Mutating a minibinder against a phosphopeptide-binding protein

The target is a phosphopeptide-binding protein from Pseudonocardiales, possibly a single domain of it.

Target sequence: MASDIAESCPGCSELRIGLFCERCGHCFAAASPSAPPPSWCAVIAPDRDYFEGSRTDSERFTFPASSPARSVALRGELARIGRRSGSRGTIPEIDLSDPPADPGVSREHARLLAQPDGTWAVIDDGSTNGTYVNGGSQRIPAHQQIALADGDHVHLGVWTTITVRRDSDHPRSAGSAG

Starting binder: NNSFKSKKRRKRRELREAIRNIRTEIKILMEKLQKATNPEQKENIMEDIEDLMKELAQLIKELKKAQ

In silico complex, binder last:
């Protein structure tokens, strides 16, 4: 039941019949449903629970000693997840070549795709080691969109978890105090 | 304080860990390659191994420079 309330002029109480109040000239700027769409980000970090619980061969690896999380803003319609290709001259939006580089991540591993409702989905791009969601025991099917909710976890590689979350107040310069 | 030397020691440890983990993944991928039956899957595994071998060589060079 959206917007079924008739408006009255806030200055003179005349019923609205157009963009301007006929009595006092007030401009009815609609309370805009055009608020900026919510900002989303991908928080990337090594994840010990995923590392220890998801791969049968996790004992053969060493979990990284330094595990800083980092955040990548999700803008436009697409964020590629993988390792940078030097021959292309482009960098995936979520580049898992940076230390601690995850050896289980494919060059073109997965991608995040913007949905019409302003949320995001993940698509595995035929990765060798697969992509998992929210601690699932089975890899998601390749080339199929899997819808993500705020706070959902995408697991890939040996230890990497990407948390997709909505963050409408995350300015790009927030990483610096000075 | 020894902040500068501590960063160098951490860098070398991280390189050794990365090298070991890459070698481990290459071995696992070779096992998967032997079991793979789909030609496209085989090709993807081989490409991943090739990329990891290149990265391994680069990290070994970096470790030698950090000694």
């Amino acid at each position: 039941m959206a917007s079924d309330i008739a408006e009255s002029c806030p200055g003179c109480s005349e019923l609205r019949i157009g963009l301007f109040c006929e009595r006092c000239g007030h401009c009815f700027a609609a309370a805009s449903p055009s608020a900026p769409p919510p900002s989303w980000c991908a928080v990337i970090a090594p994840d010990r629970d995923y590392f220890e619980g998801s791969r049968t061969d996790s004992e053969r690896f060493t979990f990284p000693a330094s595990s800083p999380a980092r955040s990548v803003a999700l803008r436009g319609e697409l964020a590629r997840i993988g390792r940078r290709s030097g021959s292309r001259g482009t960098i995936p939006e979520i580049d898992l070549s940076d230390p601690p580089a995850d050896p289980g991540v494919s060059r073109e591993h997965a991608r995040l795709l913007a949905q019409p409702d302003g949320t995001w989905a993940v698509i595995d791009d035929g990765s060798t080691n697969g992509t998992y969601v929210n601690g699932g025991s089975q890899r998601i099917p390749a080339h199929q969109q899997i819808a993500l909710a705020d706070g959902d976890h995408v697991h890939l590689g040996v230890w990497t978890t990407i948390t997709v979350r909505r963050d409408s107040d995350h300015p790009r310069s927030a990483g610096s105090a000075g | 304080n020894n902040s500068f030397k501590s960063k160098k020691r951490r860098k070398r440890r991280e390189l050794r860990e990365a090298i070991r983990n890459i070698r481990t993944e290459i071995k696992i991928l070779m096992e998967k390659l032997q079991k793979a039956t789909n030609p496209e899957q085989k090709e993807n595994i081989m490409e991943d191994i090739e990329d990891l071998m290149k990265e391994l060589a680069q990290l070994i060079k970096e470790l030698k420079k950090a000694q």

Every structure and effect described here comes from computational prediction, not measurement.

1. Problem: Glu25, in the binder's first helix, forms a salt bridge with target Arg55, hydrogen-bonds to Asn129 and lies against Phe61, Pro103 and Gly104. Is E25P predicted to help binding, hinder it, or neither? Solution: A large hindrance. The model cannot place this candidate with confidence. Proline lacks both the carboxylate and the backbone NH, so it probably disrupts the helix as well as the contacts.

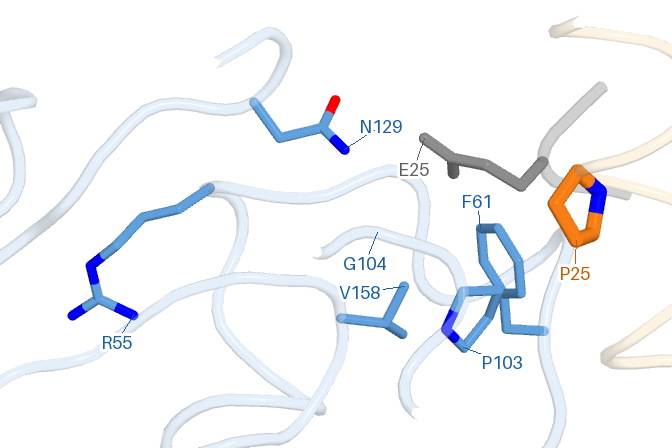
E25P near target Arg55, Phe61, Pro103 and Asn129, with the old side chain gray, the new one orange and target residues blue. Each close-up shows one of several predicted models, with close polar atoms joined by dashes; some don't hold up in repeat predictions, and the text doesn't count them.

2. Problem: Ile28, in the first helix, rests on target Asp57, Arg60 and Phe61. Following I28Q, how does predicted binding compare with the incumbent, the best design so far? Solution: It is much worse, and no reliable binding arrangement emerges. A polar amide is probably a poor substitute for hydrocarbon against the Phe61 ring.

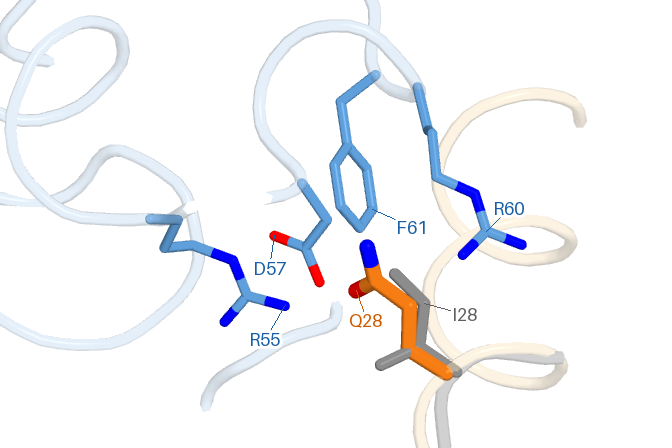
I28Q overlaid on the earlier design's pose, beside target Asp57, Arg60 and Phe61.

3. Problem: In the first helix, Glu31 pairs with target Arg60, and Lys32 hydrogen-bonds to target Asn129. Is E31R/K32R a weaker or stronger predicted partner? Solution: Apparently neither. Arg32 keeps the Asn129 bond, but the new arginines sit near like charges, Arg31 by target Arg60 and Arg32 by target Arg139. Binder Glu25 also loses touch with target Gly104. The lost salt bridge seems dispensable, and the incumbent stays.

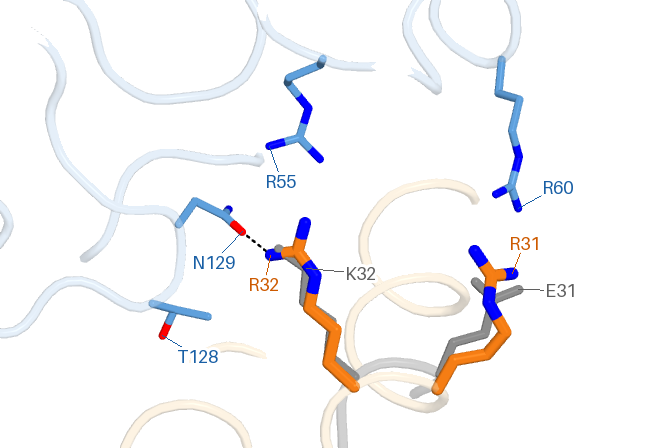
E31R/K32R with target Arg55, Arg60, Thr128 and Asn129.

4. Problem: Arg13, in the first helix, only grazes target Ala65. Could R13A give a tighter modelled hold? Solution: No, the hold stays similar. Ala13 makes no lasting contact, and the arginine probably contributed little to begin with. The mutation is not kept.

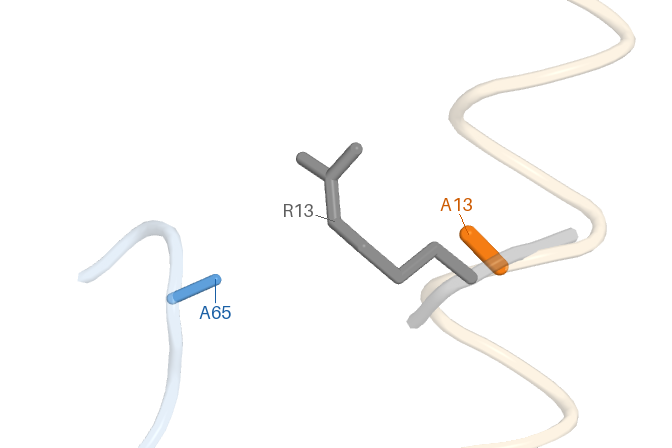
R13A beside target Ala65.

5. Problem: Binder Glu25 reaches target Arg55 and Asn129 while lying on Phe61, Pro103 and Gly104. Assess whether E25Y is likely to gain or lose affinity. Solution: It is predicted to lose a great deal. Tyr25 retains the packing and the Asn129 bond, and binder Leu52 now meets target Arg83, but the salt bridge is gone. The contacts alone may not explain so large a drop. The rigid ring could be too bulky here.

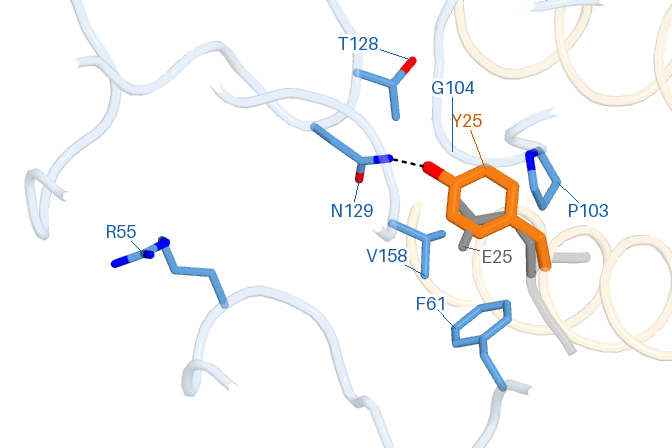
E25Y among target Arg55, Phe61, Pro103, Gly104 and Asn129.

6. Problem: Binder Ile28 sits against target Asp57, Arg60 and Phe61. Statement: I28D would impair recognition. True? Solution: True, and severely, according to the prediction, which finds no dependable docking position. Aspartate removes nonpolar surface and may bring negative charge near Asp57. Together with I28Q, this suggests that the position needs a hydrophobic side chain.

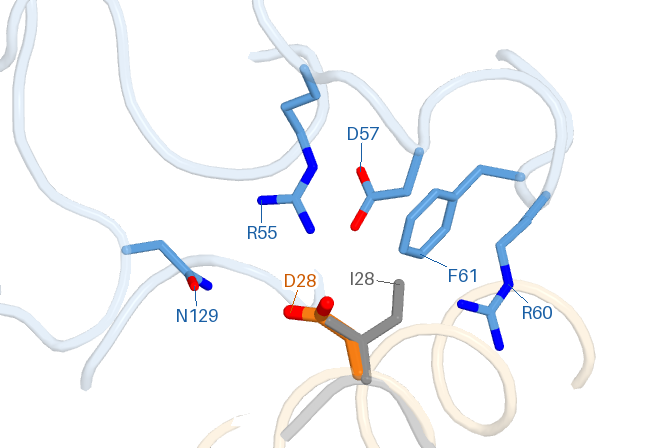
I28D superimposed on the earlier design's pose, near target Asp57, Arg60 and Phe61.

7. Problem: Leu52, in the binder's second helix, leans on target Pro103. What is the predicted verdict on L52F: help, hindrance or neither? Solution: A major hindrance. Phe52 touches target Arg83 and Pro103, and binder Glu17 gains a bond to the target's Ala65 backbone. However, binder Glu25 loses target Gly104 and Asn129, and binder Asp48 loses its hydrogen bond to target Ser106. The larger ring probably nudges both helices out of position.

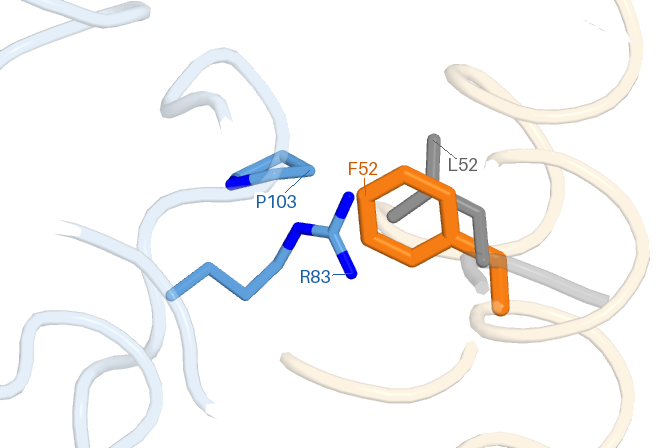
L52F with target Arg83 and Pro103.

8. Problem: Glu14, in the first helix, brushes target Ser66, while Asn44, in the second, brushes Gly126 and Thr128. Following E14D/N44A, how does computed binding compare with the incumbent? Solution: It is comparable. Asp14 has no stable contact, and Ala44 just reaches Thr128. Shortening two marginal side chains apparently costs little, and neither change is adopted.

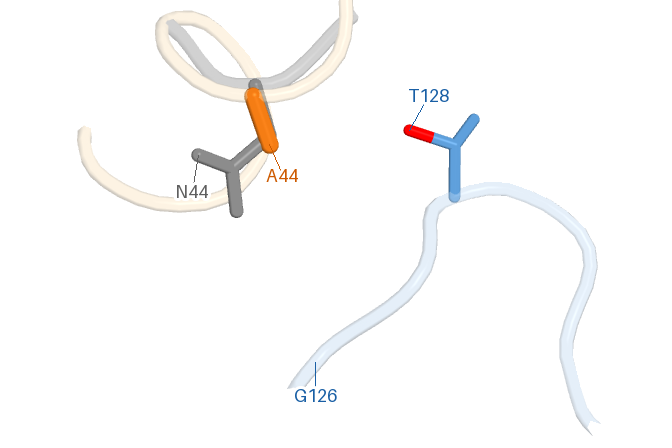
N44A beside target Gly126 and Thr128.

9. Problem: Asp51, in the second helix, forms a salt bridge with target Arg107. Is D51N a weaker or stronger partner in the model? Solution: Neither, it appears, so Asp51 remains. The neutral Asn51 makes only slight contact with Arg107. The charge pair may be worth little because water competes for both partners.

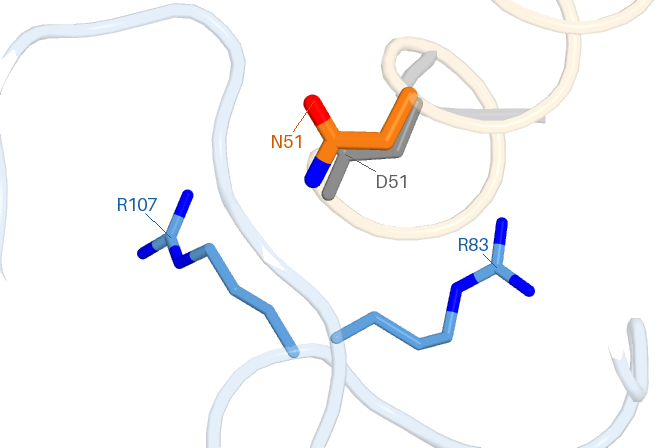
D51N with target Arg83 and Arg107.

10. Problem: In the first helix, Asn21 nestles against target Phe61 and Trp159 and hydrogen-bonds to the Thr62 backbone, while Leu29 skims Thr128. Could N21I/L29M tighten the predicted hold? Solution: No, the hold is far looser, and the binder's placement becomes uncertain. Isoleucine cannot make the side-chain hydrogen bond, which is a plausible cause, but the two mutations are not tested separately.

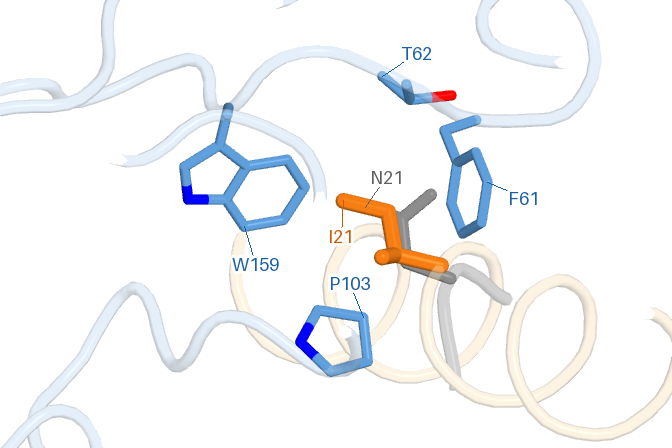
N21I laid over the earlier design's pose, with target Phe61, Thr62, Pro103 and Trp159.

11. Problem: Binder Asn44 lies just within reach of target Gly126 and Thr128. Assess whether N44R is likely to gain or lose affinity. Solution: It is predicted to gain, and this candidate becomes the incumbent. Arg44 hydrogen-bonds to the backbone of target Asp125 and Gly126 and lies against Gly126. Its long side chain probably delivers donors to loop carbonyls that neither asparagine nor alanine reaches well.

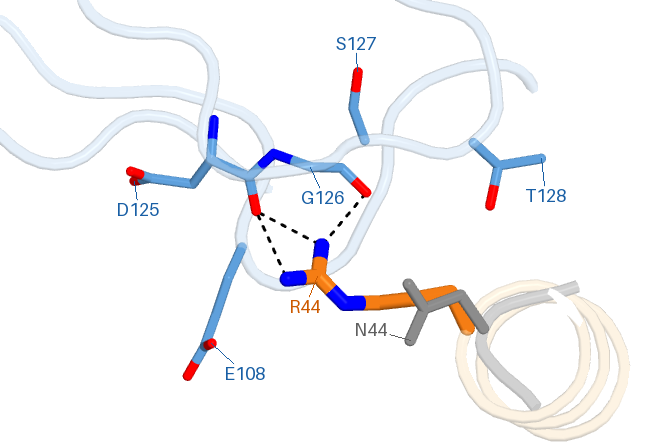
N44R with target Glu108, Asp125, Gly126, Ser127 and Thr128.

12. Problem: Binder Glu25 bonds to target Arg55 and Asn129 and covers Phe61, Pro103 and Gly104, while binder Leu52 also touches Pro103. Statement: E25M/L52N would impair recognition. True? Solution: Not true. Predicted recognition improves, and both mutations join N44R in the incumbent. Met25 keeps the packing without the polar bonds. Asn52 stays on Pro103 and adds hydrogen bonds to its backbone and to target Arg83, although binder Asn21 loses some packing on target Thr62. Flexible methionine may fit where tyrosine does not, and compact asparagine may suit its polar neighbours better than leucine or phenylalanine. Neither mutation can be credited alone.

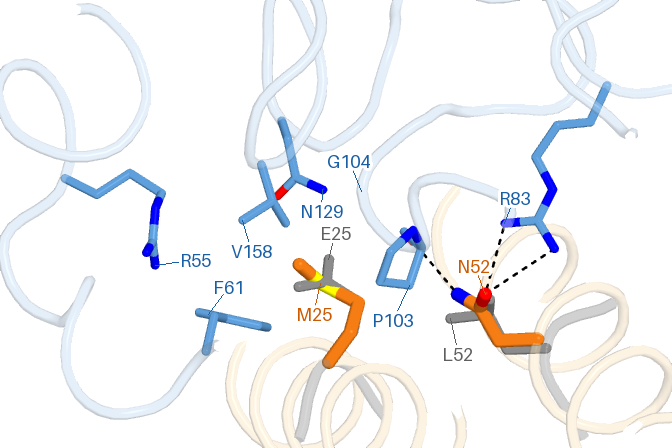
E25M/L52N with target Arg55, Phe61, Arg83, Pro103, Gly104 and Asn129.

13. Problem: In the present incumbent, neither Glu31 in the first helix nor Leu59 in the second makes a consistent target contact. Is E31D/L59Y expected to help binding, hinder it, or neither? Solution: Neither, really. Asp31 remains unengaged. Tyr59 rests on target Pro99 and bonds to the Ala101 backbone, and binder Glu14 picks up target Ala65. It is unclear why these contacts bring no benefit, and the pair is not kept.

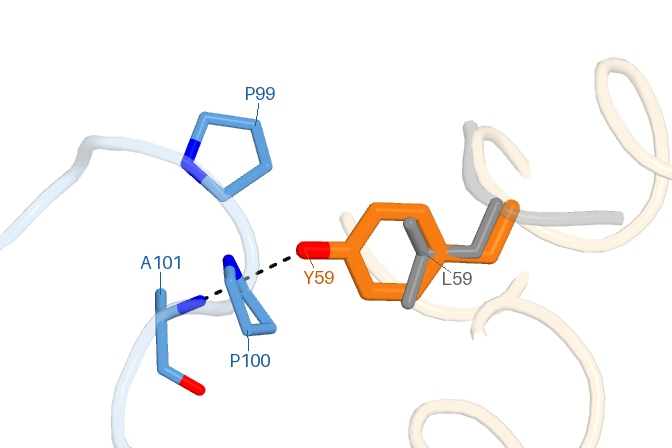
L59Y beside target Pro99, Pro100 and Ala101.

14. Problem: Arg20, in the first helix, hydrogen-bonds to target Thr62. Following R20K, how does predicted binding compare with the incumbent? Solution: It is much the same. Lys20 keeps the charge but only skirts target Arg60, Phe61 and Thr62, suggesting that the hydrogen bond is not essential. Arg20 stays.

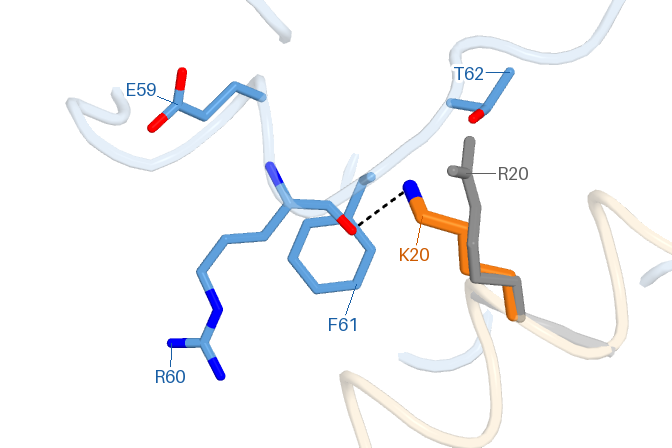
R20K with target Glu59, Arg60, Phe61 and Thr62.

15. Problem: In the first helix, Glu17 lies against target Thr62, and Ala18 makes glancing contact with Pro100. Is E17N/A18W a weaker or stronger predicted partner? Solution: Apparently neither, and the incumbent stands. Asn17 still meets Thr62, while Trp18 spreads across target Pro64, Pro100 and Trp159. The contacts do not reveal why the added packing goes unrewarded.

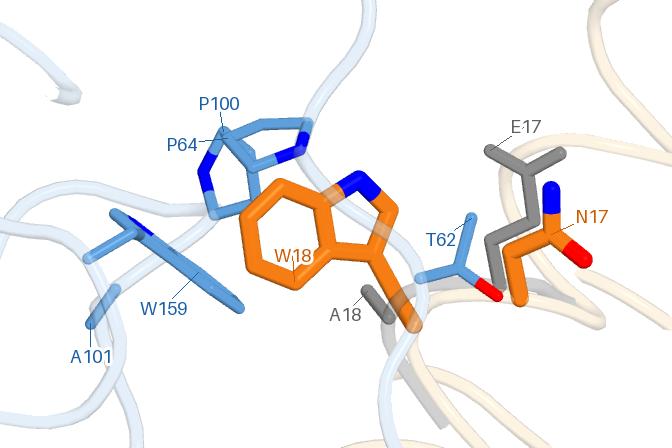
E17N/A18W with target Thr62, Pro64, Pro100, Ala101 and Trp159.

The best design overall carries E25M/N44R/L52N. It is predicted to bind better than the starting binder, with a confidently modelled interface.

Final binder: NNSFKSKKRRKRRELREAIRNIRTMIKILMEKLQKATNPEQKERIMEDIEDNMKELAQLIKELKKAQ

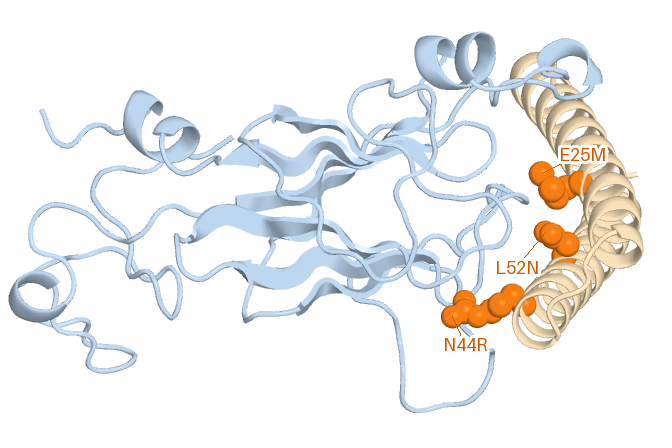
The final complex, with the target pale blue, the binder pale orange and side chains that differ from the start as orange spheres.

The predictions favor a binder whose first helix covers target Phe61 and whose second hydrogen-bonds to the neighbouring loops. On the first helix, they favor hydrophobic Ile28 against Phe61, and Asn21 bonding to the target's Thr62 backbone beside Trp159, though Asn21 is changed only as part of a pair. Position 25 takes an unbranched, flexible side chain over target Phe61, Pro103 and Gly104, with methionine favored in combination with Asn52.

On the second helix, they favor a long hydrogen-bond donor at 44, where arginine reaches the backbone of target Glu108 and Asp125 in the final model. A compact amide at 52 engages target Arg83 and Pro103. Binder Asp48 bonds to target Ser106 and Thr128, but its importance is untested.

The predictions argue against proline or tyrosine at binder position 25, glutamine or aspartate at 28, phenylalanine at 52, and the N21I/L29M pair. The changes tried at binder positions 13, 14, 17, 18, 20, 31, 32, 51 and 59 make little predicted difference, even when they remove a salt bridge or add contacts.